A nanobody against a DUF1569 protein, one substitution at a time

The target is a DUF1569 domain-containing protein from Chitinophagaceae.

Target sequence: MDNLFEPTTADVVISRLEKIQLTTQPRWGKMNAAQMMAHCQATFEVFFGEKRLKRGLPAILFGKMAKKKLFINKPWPKNLPTAREFKIADQRDMLQEKAKLVSLIKRFSTEGYMITETIHPFFGKMSSQEWAMFAYKHLDHHLTQFGA

Starting nanobody: EVQLLESGGGLVQAGDSLRLSCAASGRTSSIYPVGWFRQAPGKEREFVAAIQWRGGYTYYADSVKGRFTISRDNAKNTVYLQMNSLKPEDTAIYYCAAQDLRRVGYYGDEESYAYWGQGTQVTVSS

In silico complex, binder last:
């Protein structure tokens, strides 16, 4: 399974992001391209400890089971639920959000291996390798959403 | 493991400046962010500022933004908190804290920090 610690994988993801334009329409869901790029930043912000998320009771009870489903070699279902903290509904500047997201991807790919694990609010403890795979699948899901 | 030693506290007048230092020793390569927390008498300990060990990203509580500056000197394994325009409400014991790269959490949550100094008193008289 692809992961963002692989330099070629990170480069491919960035290349896919570059194909998305202001006018690119999603194939499903309600986010525009700029909102999607802002939404995708949250995964990296949580990994680096820059965004607050706390484990809830459902994460304790079901986190391990849901985590296994995320790492199967299949596309994720369309319109997956998004935690309230990650929903983006306001207007966003796509050039700014794309630049921020590309910077976070590069930082993750080059520095992320130094962090052994980070607590995910829904899935519990995740190793850096699991974060690298999850981050790829999350980006691939939304890039596919936008035809990239 | 990691030891943190604060210094630079003291008694000052409102409007004055003060610089706190936090010297780290031991396994300093495992430190992720270093942060400052403070506890005023009768209050809960609260987040003040944090700086990432690598990359230099900085974070501030709203109550100190614009007045306090956190910085680091990696050659000395030391983090500084420059406190300007001090107010009586800044009176507190100031604690240096660090997270460990083996387990990272949100920079503003004290439970994310594995290592703590003993604290240094800052008193701002009116």
């Amino acid at each position: 399974m692809d992961n963002l610690f692989e330099p070629t994988t990170a480069d491919v993801v960035i290349s896919r992001l570059e194909k998305i334009q202001l006018t690119t329409q999603p194939r499903w869901g309600k986010m525009n391209a700029a909102q999607m790029m802002a939404h995708c930043q949250a995964t990296f912000e949580v990994f680096f400890g820059e965004k607050r998320l706390k484990r809830g009771l459902p994460a304790i009870l079901f986190g391990k089971m849901a985590k296994k489903k995320l790492f199967i070699n299949k596309p994720w279902p369309k319109n997956l639920p998004t935690a309230r903290e990650f929903k983006i509904a306001d207007q966003r500047d796509m050039l700014q959000e794309k630049a921020k997201l590309v910077s976070l991807i590069k930082r993750f790919s080059t520095e992320g291996y130094m962090i052994t694990e980070t607590i995910h609010p829904f899935f519990g403890k995740m190793s850096s390798q699991e974060w690298a795979m999850f981050a790829y699948k999350h980006l691939d899901h939304h890039l596919t959403q936008f035809g990239a | 493991e990691v030891q943190l030693l604060e210094s630079g506290g003291g008694l000052v007048q409102a409007g004055d400046s003060l610089r706190l230092s936090c010297a780290a020793s031991g396994r300093t390569s495992s430190i992720y962010p270093v942060g400052w927390f403070r506890q005023a008498p009768g209050k809960e300990r609260e987040f003040v500022a944090a700086i990432q060990w690598r990359g230099g990203y900085t974070y501030y509580a709203d109550s100190v933004k614009g007045r306090f500056t956190i910085s680091r000197d990696n050659a000395k394994n030391t983090v500084y908190l420059q406190m300007n325009s001090l107010k009586p409400e800044d009176t507190a014991i100031y604690y240096c804290a660090a997270q460990d790269l083996r387990r990272v959490g949100y920079y503003g949550d004290e439970e994310s920090y594995a290592y703590w100094g003993q604290g240094t008193q800052v008193t701002v008289s009116s």

Every structure and every change in binding described here is a computational model's prediction, not an observation. Residues are numbered straight along each chain.

What happens to the starting design, our first reference, with Y32H + Y107K? Y32, in CDR1, uses its side chain to hydrogen-bond the backbone of the target's F48, and it packs against F48 and I115. Y107, in CDR3, pairs backbone to backbone with the target's G49 and rests on E50.

Result: this is a far poorer predicted binder, and the reference stays. The model can't place it with confidence, so its contacts are unknown. Histidine is smaller than tyrosine and may fill the space beside F48 and I115 less well, but the two substitutions can't be separated.

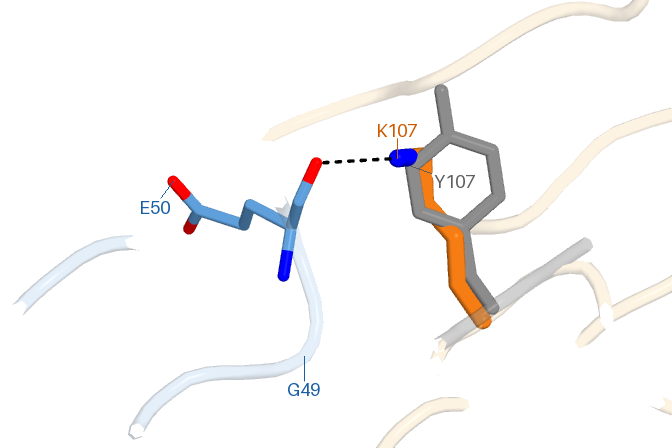
Close-up of Y107K, with the old side chain gray, the new one orange and the target's G49 and E50 blue. Throughout, dashed lines are the polar contacts of just the one model drawn; the text follows the consensus of the predictions, so the two can differ.

What if the reference takes Y59V + Y107E? Y59, in CDR2, hydrogen-bonds the target's E50 and packs against it. Y107 covers the same glutamate while its backbone pairs with G49.

Result: predicted binding is much weaker, so the reference is unchanged. No trustworthy placement emerges. Glutamate at 107 would probably bring a second negative charge towards E50, though Y59V may share the blame.

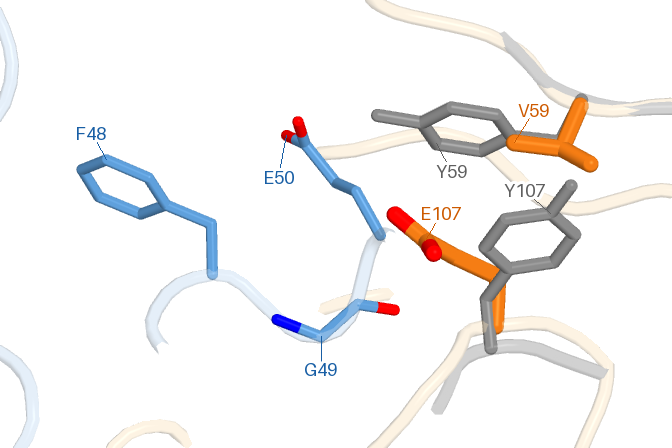
Close-up of Y59V + Y107E, laid onto the earlier design's pose, with the target's F48, G49 and E50.

How does the reference respond to Y59F + Y106P? Phenylalanine keeps the ring at 59 but drops the hydroxyl. Y106, in CDR3, lies against the target loop residues E50, K51 and R52.

Result: the design falls far behind in the prediction and is not carried forward. The model gives no reliable pose. Proline lacks the broad aromatic face that covers this loop, which may explain part of the loss.

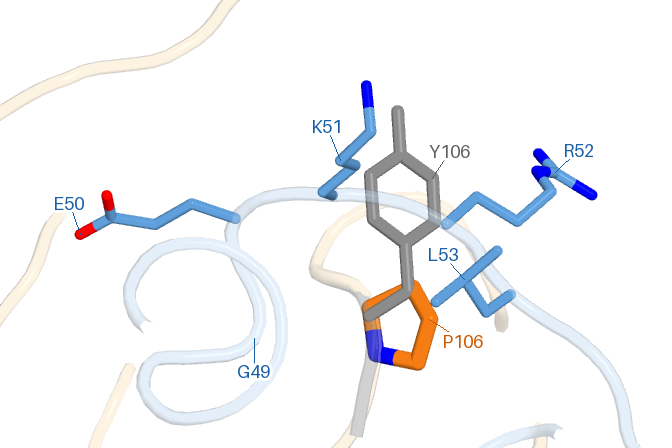
Close-up of Y106P, laid onto the earlier design's pose, with the target's G49, E50, K51, R52 and L53.

What does R103G do? R103, in CDR3, makes only slight contact with E117 and I119 on a target strand, and glycine removes its side chain entirely.

Result: predicted affinity falls sharply, and the reference holds its place. The variant's position is too uncertain to read contacts from. Glycine also makes a backbone more flexible, which might unsettle the loop; the slight contacts alone don't account for so large a drop.

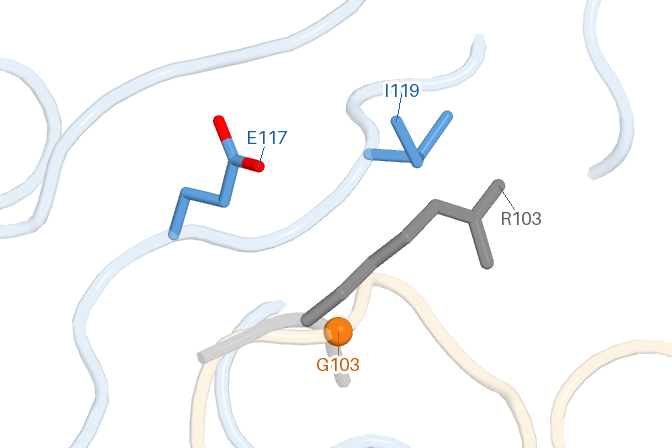
Close-up of R103G, laid onto the earlier design's pose, with the target's E117 and I119.

Where does Q52D + G105S lead? Q52, in CDR2, lightly touches the target's F48, E50 and R107. G105, in CDR3, just grazes G49.

Result: this design is a much poorer predicted binder, and the reference remains. Its pose is not dependable. Aspartate would put a negative charge near E50, a likely source of repulsion, but the effect of G105S is not isolated.

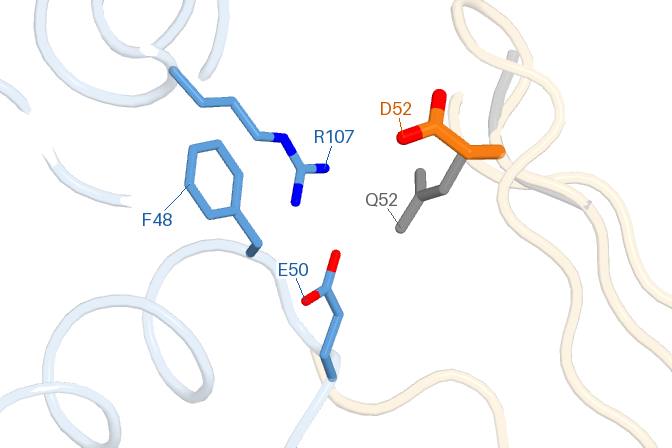
Close-up of Q52D, laid onto the earlier design's pose, with the target's F48, E50 and R107.

What if Y59W is made alone? In the reference, Y59 both hydrogen-bonds and packs against the target's E50.

Result: the design comes out ahead in the prediction and becomes the new reference. W59 still packs on E50, now without the hydrogen bond. Tryptophan's larger aromatic surface may more than make up for that loss.

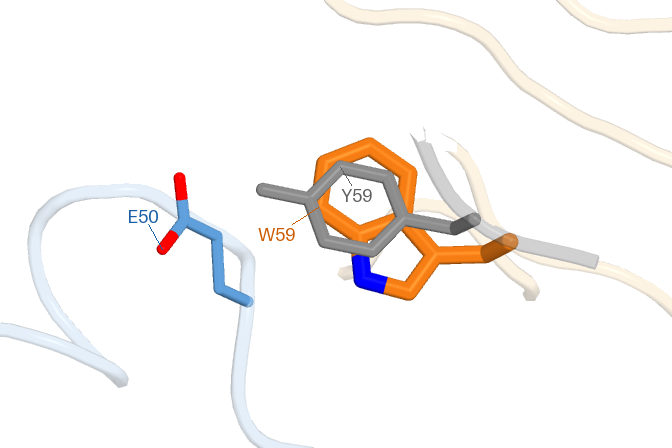
Close-up of Y59W, with the target's E50.

Can the new reference take Y32E + L101Y? Y32 still bonds to the backbone of F48 and packs on F48 and I115. L101, in CDR3, packs on M114 and I115, and its backbone pairs with that of T116.

Result: predicted binding is far weaker, so the W59 design stays the reference. The model finds no confident arrangement. A charged glutamate is a poor match for the nonpolar side chains of F48 and I115, though L101Y may contribute too.

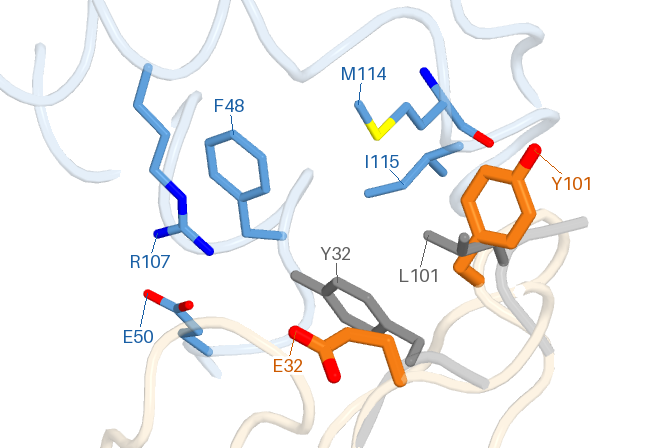
Close-up of Y32E + L101Y, laid onto the earlier design's pose, with the target's F48, E50, R107, M114 and I115.

What about Y32V + W59Y? The first replaces the tyrosine beside F48 and I115 with a small nonpolar residue; the second restores the original tyrosine at 59, where W59 packs on E50.

Result: the design is a poorer predicted binder, and the reference stands. V32 has no steady contact with the target, while Y59 regains its hydrogen bond to E50. Valine is probably too small to replace tyrosine's contacts, but undoing Y59W could also carry a cost.

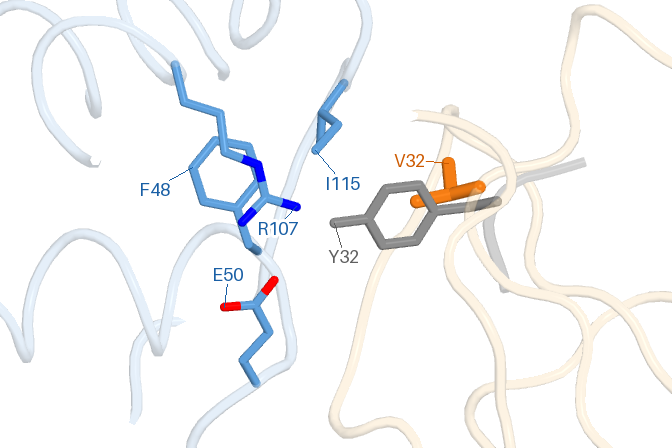
Close-up of Y32V, with the target's F48, E50, R107 and I115.

What does Y32K do on its own? It exchanges the aromatic ring near F48 and I115 for a long, positively charged chain.

Result: predicted affinity drops by a wide margin, and the reference is kept. The pose is uncertain, but here the loss belongs to one substitution. Lysine offers no aromatic ring, and its charge suits these nonpolar neighbors poorly.

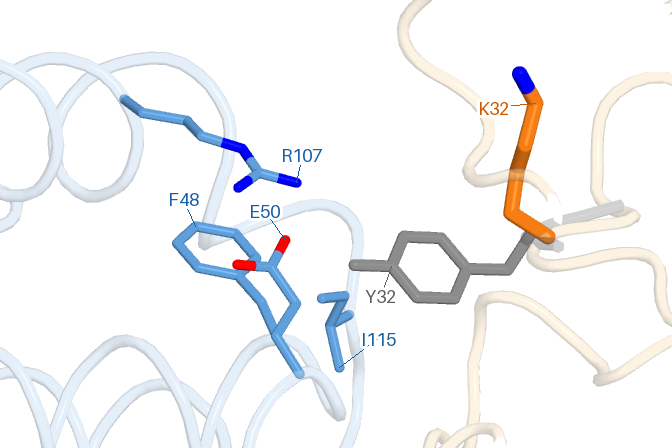
Close-up of Y32K, with the target's F48, E50, R107 and I115.

And Y32L? Leucine is nonpolar, like much of the surface Y32 packs on, but its side chain can't hydrogen-bond the F48 backbone.

Result: it lands far behind the reference, which doesn't change. Again there is no placement to rely on. Greasiness alone seems insufficient at 32; tyrosine's combination of ring and hydroxyl may be what counts.

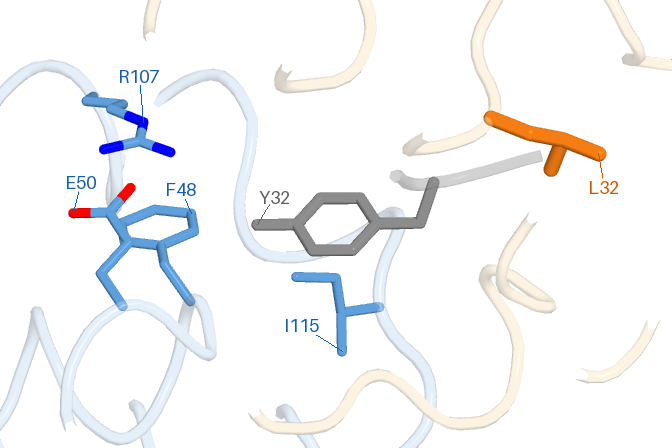
Close-up of Y32L, with the target's F48, E50, R107 and I115.

How does Q52S + L101P fare? Q52 now hydrogen-bonds the target's E50. L101 packs on M114 and I115 and pairs through its backbone with T116.

Result: this is a far poorer predicted binder, and the reference remains in place. Its contacts can't be read with confidence. Proline's rigid ring may disturb the backbone pairing at 101, while the shorter serine could also matter.

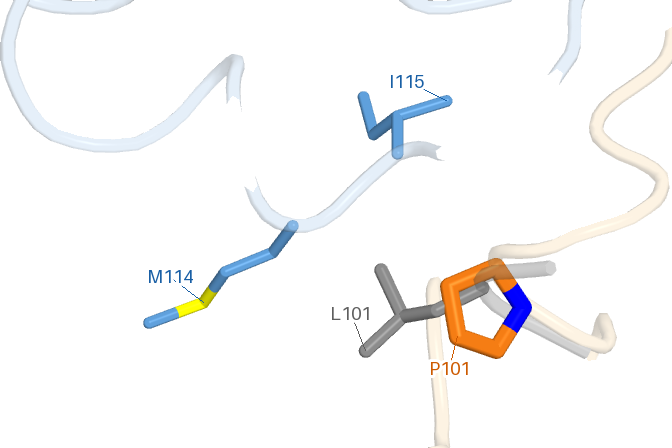
Close-up of L101P, with the target's M114 and I115.

What if Y32K is joined by Q52E? Y32 holds its place against F48 and I115, and Q52 its hydrogen bond to E50.

Result: predicted binding is much weaker, and the reference stays. This time the contacts are visible: K32 keeps the hydrogen bond to the F48 backbone and the packing on F48 and I115, while E52 sits near the like-charged E50. That repulsion is a plausible cost, but Y32K is already costly alone.

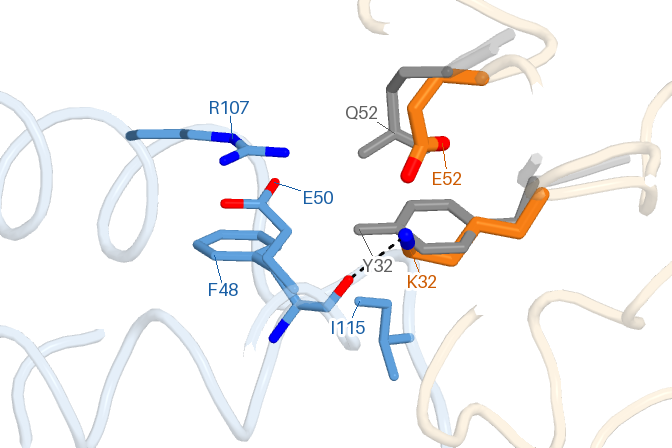
Close-up of Y32K + Q52E, with the target's F48, E50, R107 and I115.

What does G55R + Y106F change? G55, in CDR2, has no steady target contact. Y106 lies across E50, K51 and R52.

Result: predicted affinity rises, and this design becomes the reference. R55 packs on the target's R107 and forms a salt bridge with E111, while F106 keeps the contacts of Y106. The attraction to E111 may outweigh the like charge of R107, though the gain can't be assigned to either substitution.

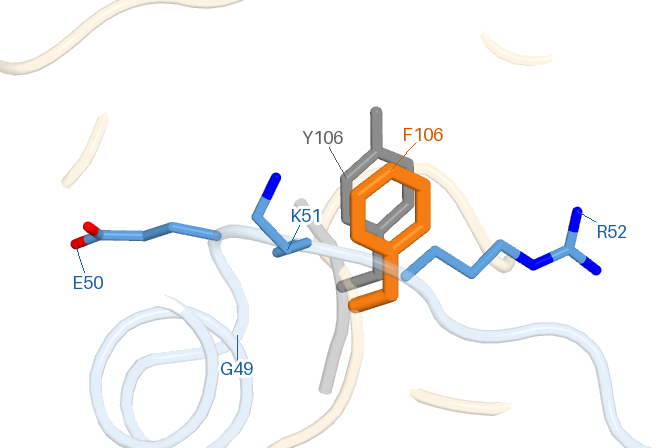
Close-up of Y106F, with the target's G49, E50, K51 and R52.

What follows from D100T + R103V? D100, in CDR3, has no steady contact with the target. R103 now packs on E117 and I119.

Result: this is a better predicted binder and the new reference. T100 still makes no steady contact, while V103 packs on I119 and K125. Valine's nonpolar side chain may suit I119, but D100T could have helped as well.

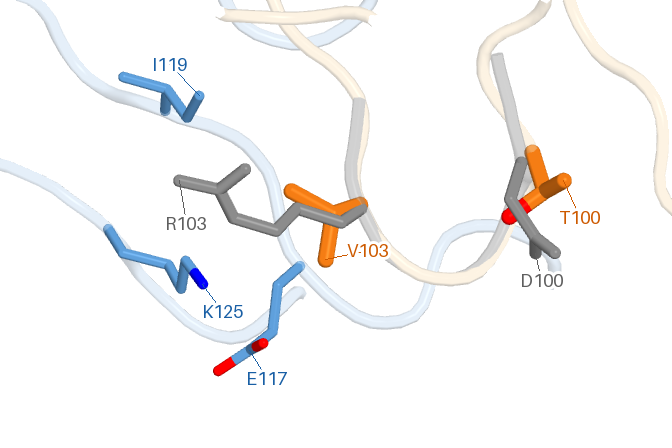
Close-up of D100T + R103V, with the target's E117, I119 and K125.

What becomes of the reference with R102L + D109N? R102, in CDR3, pairs backbone to backbone with the target's E117. D109, also in CDR3, forms a salt bridge with R52.

Result: the design drops far behind in the prediction, leaving the reference as it was. No confident pose supports a closer reading. Asparagine is uncharged and can't keep the salt bridge, a likely loss, although R102L is not ruled out.

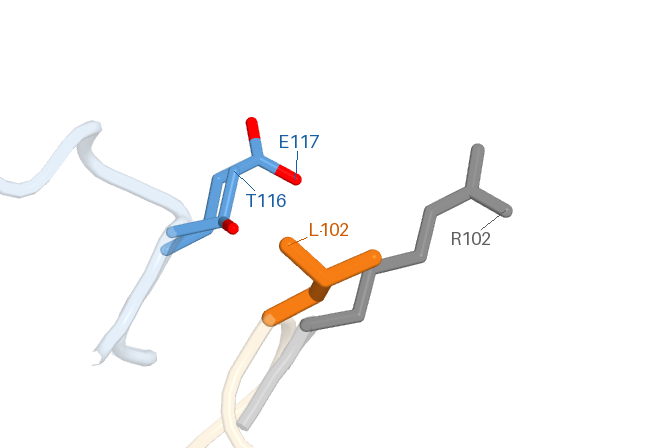
Close-up of R102L, laid onto the earlier design's pose, with the target's T116 and E117.

What does P33T do? P33 is in CDR1, next to Y32, and has no steady target contact.

Result: predicted binding is stronger, and the design becomes the reference. T33 makes no steady contact either, so the interface doesn't explain the gain. An indirect effect on the shape of CDR1 is possible.

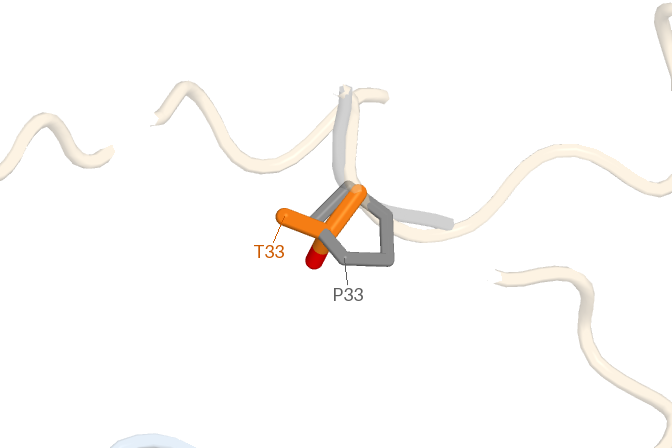
Close-up of P33T, with no target residue near enough to be drawn.

How does R55K + F106L compare? R55 packs on R107 and bridges to E111; F106 covers E50, K51 and R52.

Result: this is a much poorer predicted binder, and the T33 design remains the reference. The model can't settle its position. Lysine keeps the positive charge, so the lost aromatic ring at 106 is one likely cause, though not an isolated one.

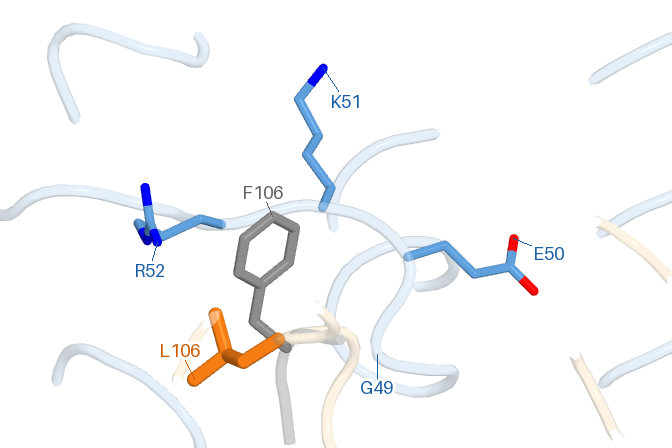
Close-up of F106L, laid onto the earlier design's pose, with the target's G49, E50, K51 and R52.

What if the reference takes Y57N + R102H? Y57, in CDR2, packs on the target's E50, and R102 pairs through its backbone with E117.

Result: predicted affinity falls steeply, and the reference stays. N57 has no steady contact, and H102 only brushes I119. The whole pose shifts, costing Y32 its packing on F48, L101 its packing on I115 and Q52 a hydrogen bond to R107. Asparagine's small side chain may cover E50 poorly, but the shift blurs the cause.

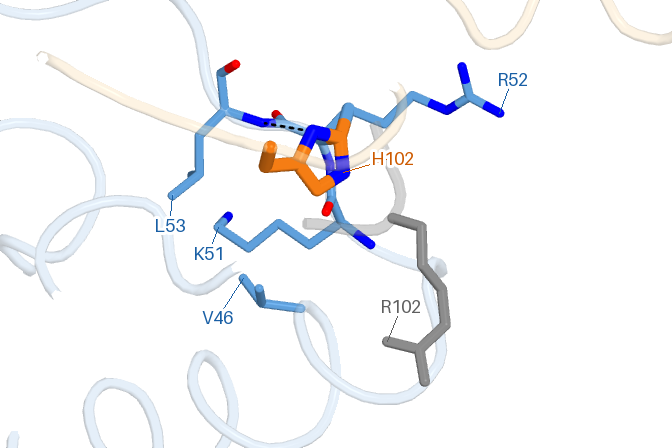
Close-up of R102H, with the old binder laid onto the new pose and the target's V46, K51, R52 and L53.

The overall best is therefore the T33 design, which carries P33T + G55R + Y59W + D100T + R103V + Y106F and is a far better predicted binder than the starting design.

Final design: EVQLLESGGGLVQAGDSLRLSCAASGRTSSIYTVGWFRQAPGKEREFVAAIQWRRGYTWYADSVKGRFTISRDNAKNTVYLQMNSLKPEDTAIYYCAAQTLRVVGFYGDEESYAYWGQGTQVTVSS

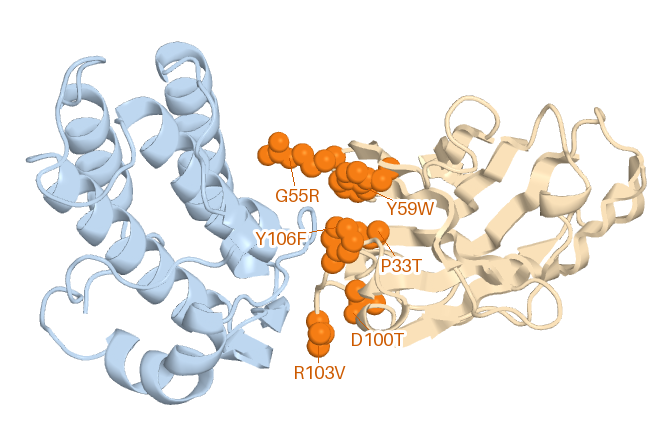
The whole final complex, with the target pale blue, the binder pale orange and the side chains that differ from the start shown as orange spheres.

What does this target want from a binder? The predictions favor tyrosine at 32, against F48 and I115: lysine and leucine each cost a great deal alone. Around E50, they favor broad aromatic side chains, with tryptophan at 59 the clearest gain. Phenylalanine at 106 fits the same picture, as do the tyrosines at 57 and 107, but those positions were only changed alongside others. Extra negative charge near E50, as from aspartate or glutamate at 52, is best avoided.

Arginine at 55, facing E111, and aspartate at 109, facing R52, appear to supply useful opposite charges, again without isolated proof. Along the target strand, the backbones of L101, R102 and V104 pair with T116, E117 and I119, so substitutions that might disturb that stretch look risky. At 103, a nonpolar valine near I119 is favored over bare glycine, which is very costly alone. Finally, P33T is a reminder that a residue with no steady contact can still shift the prediction.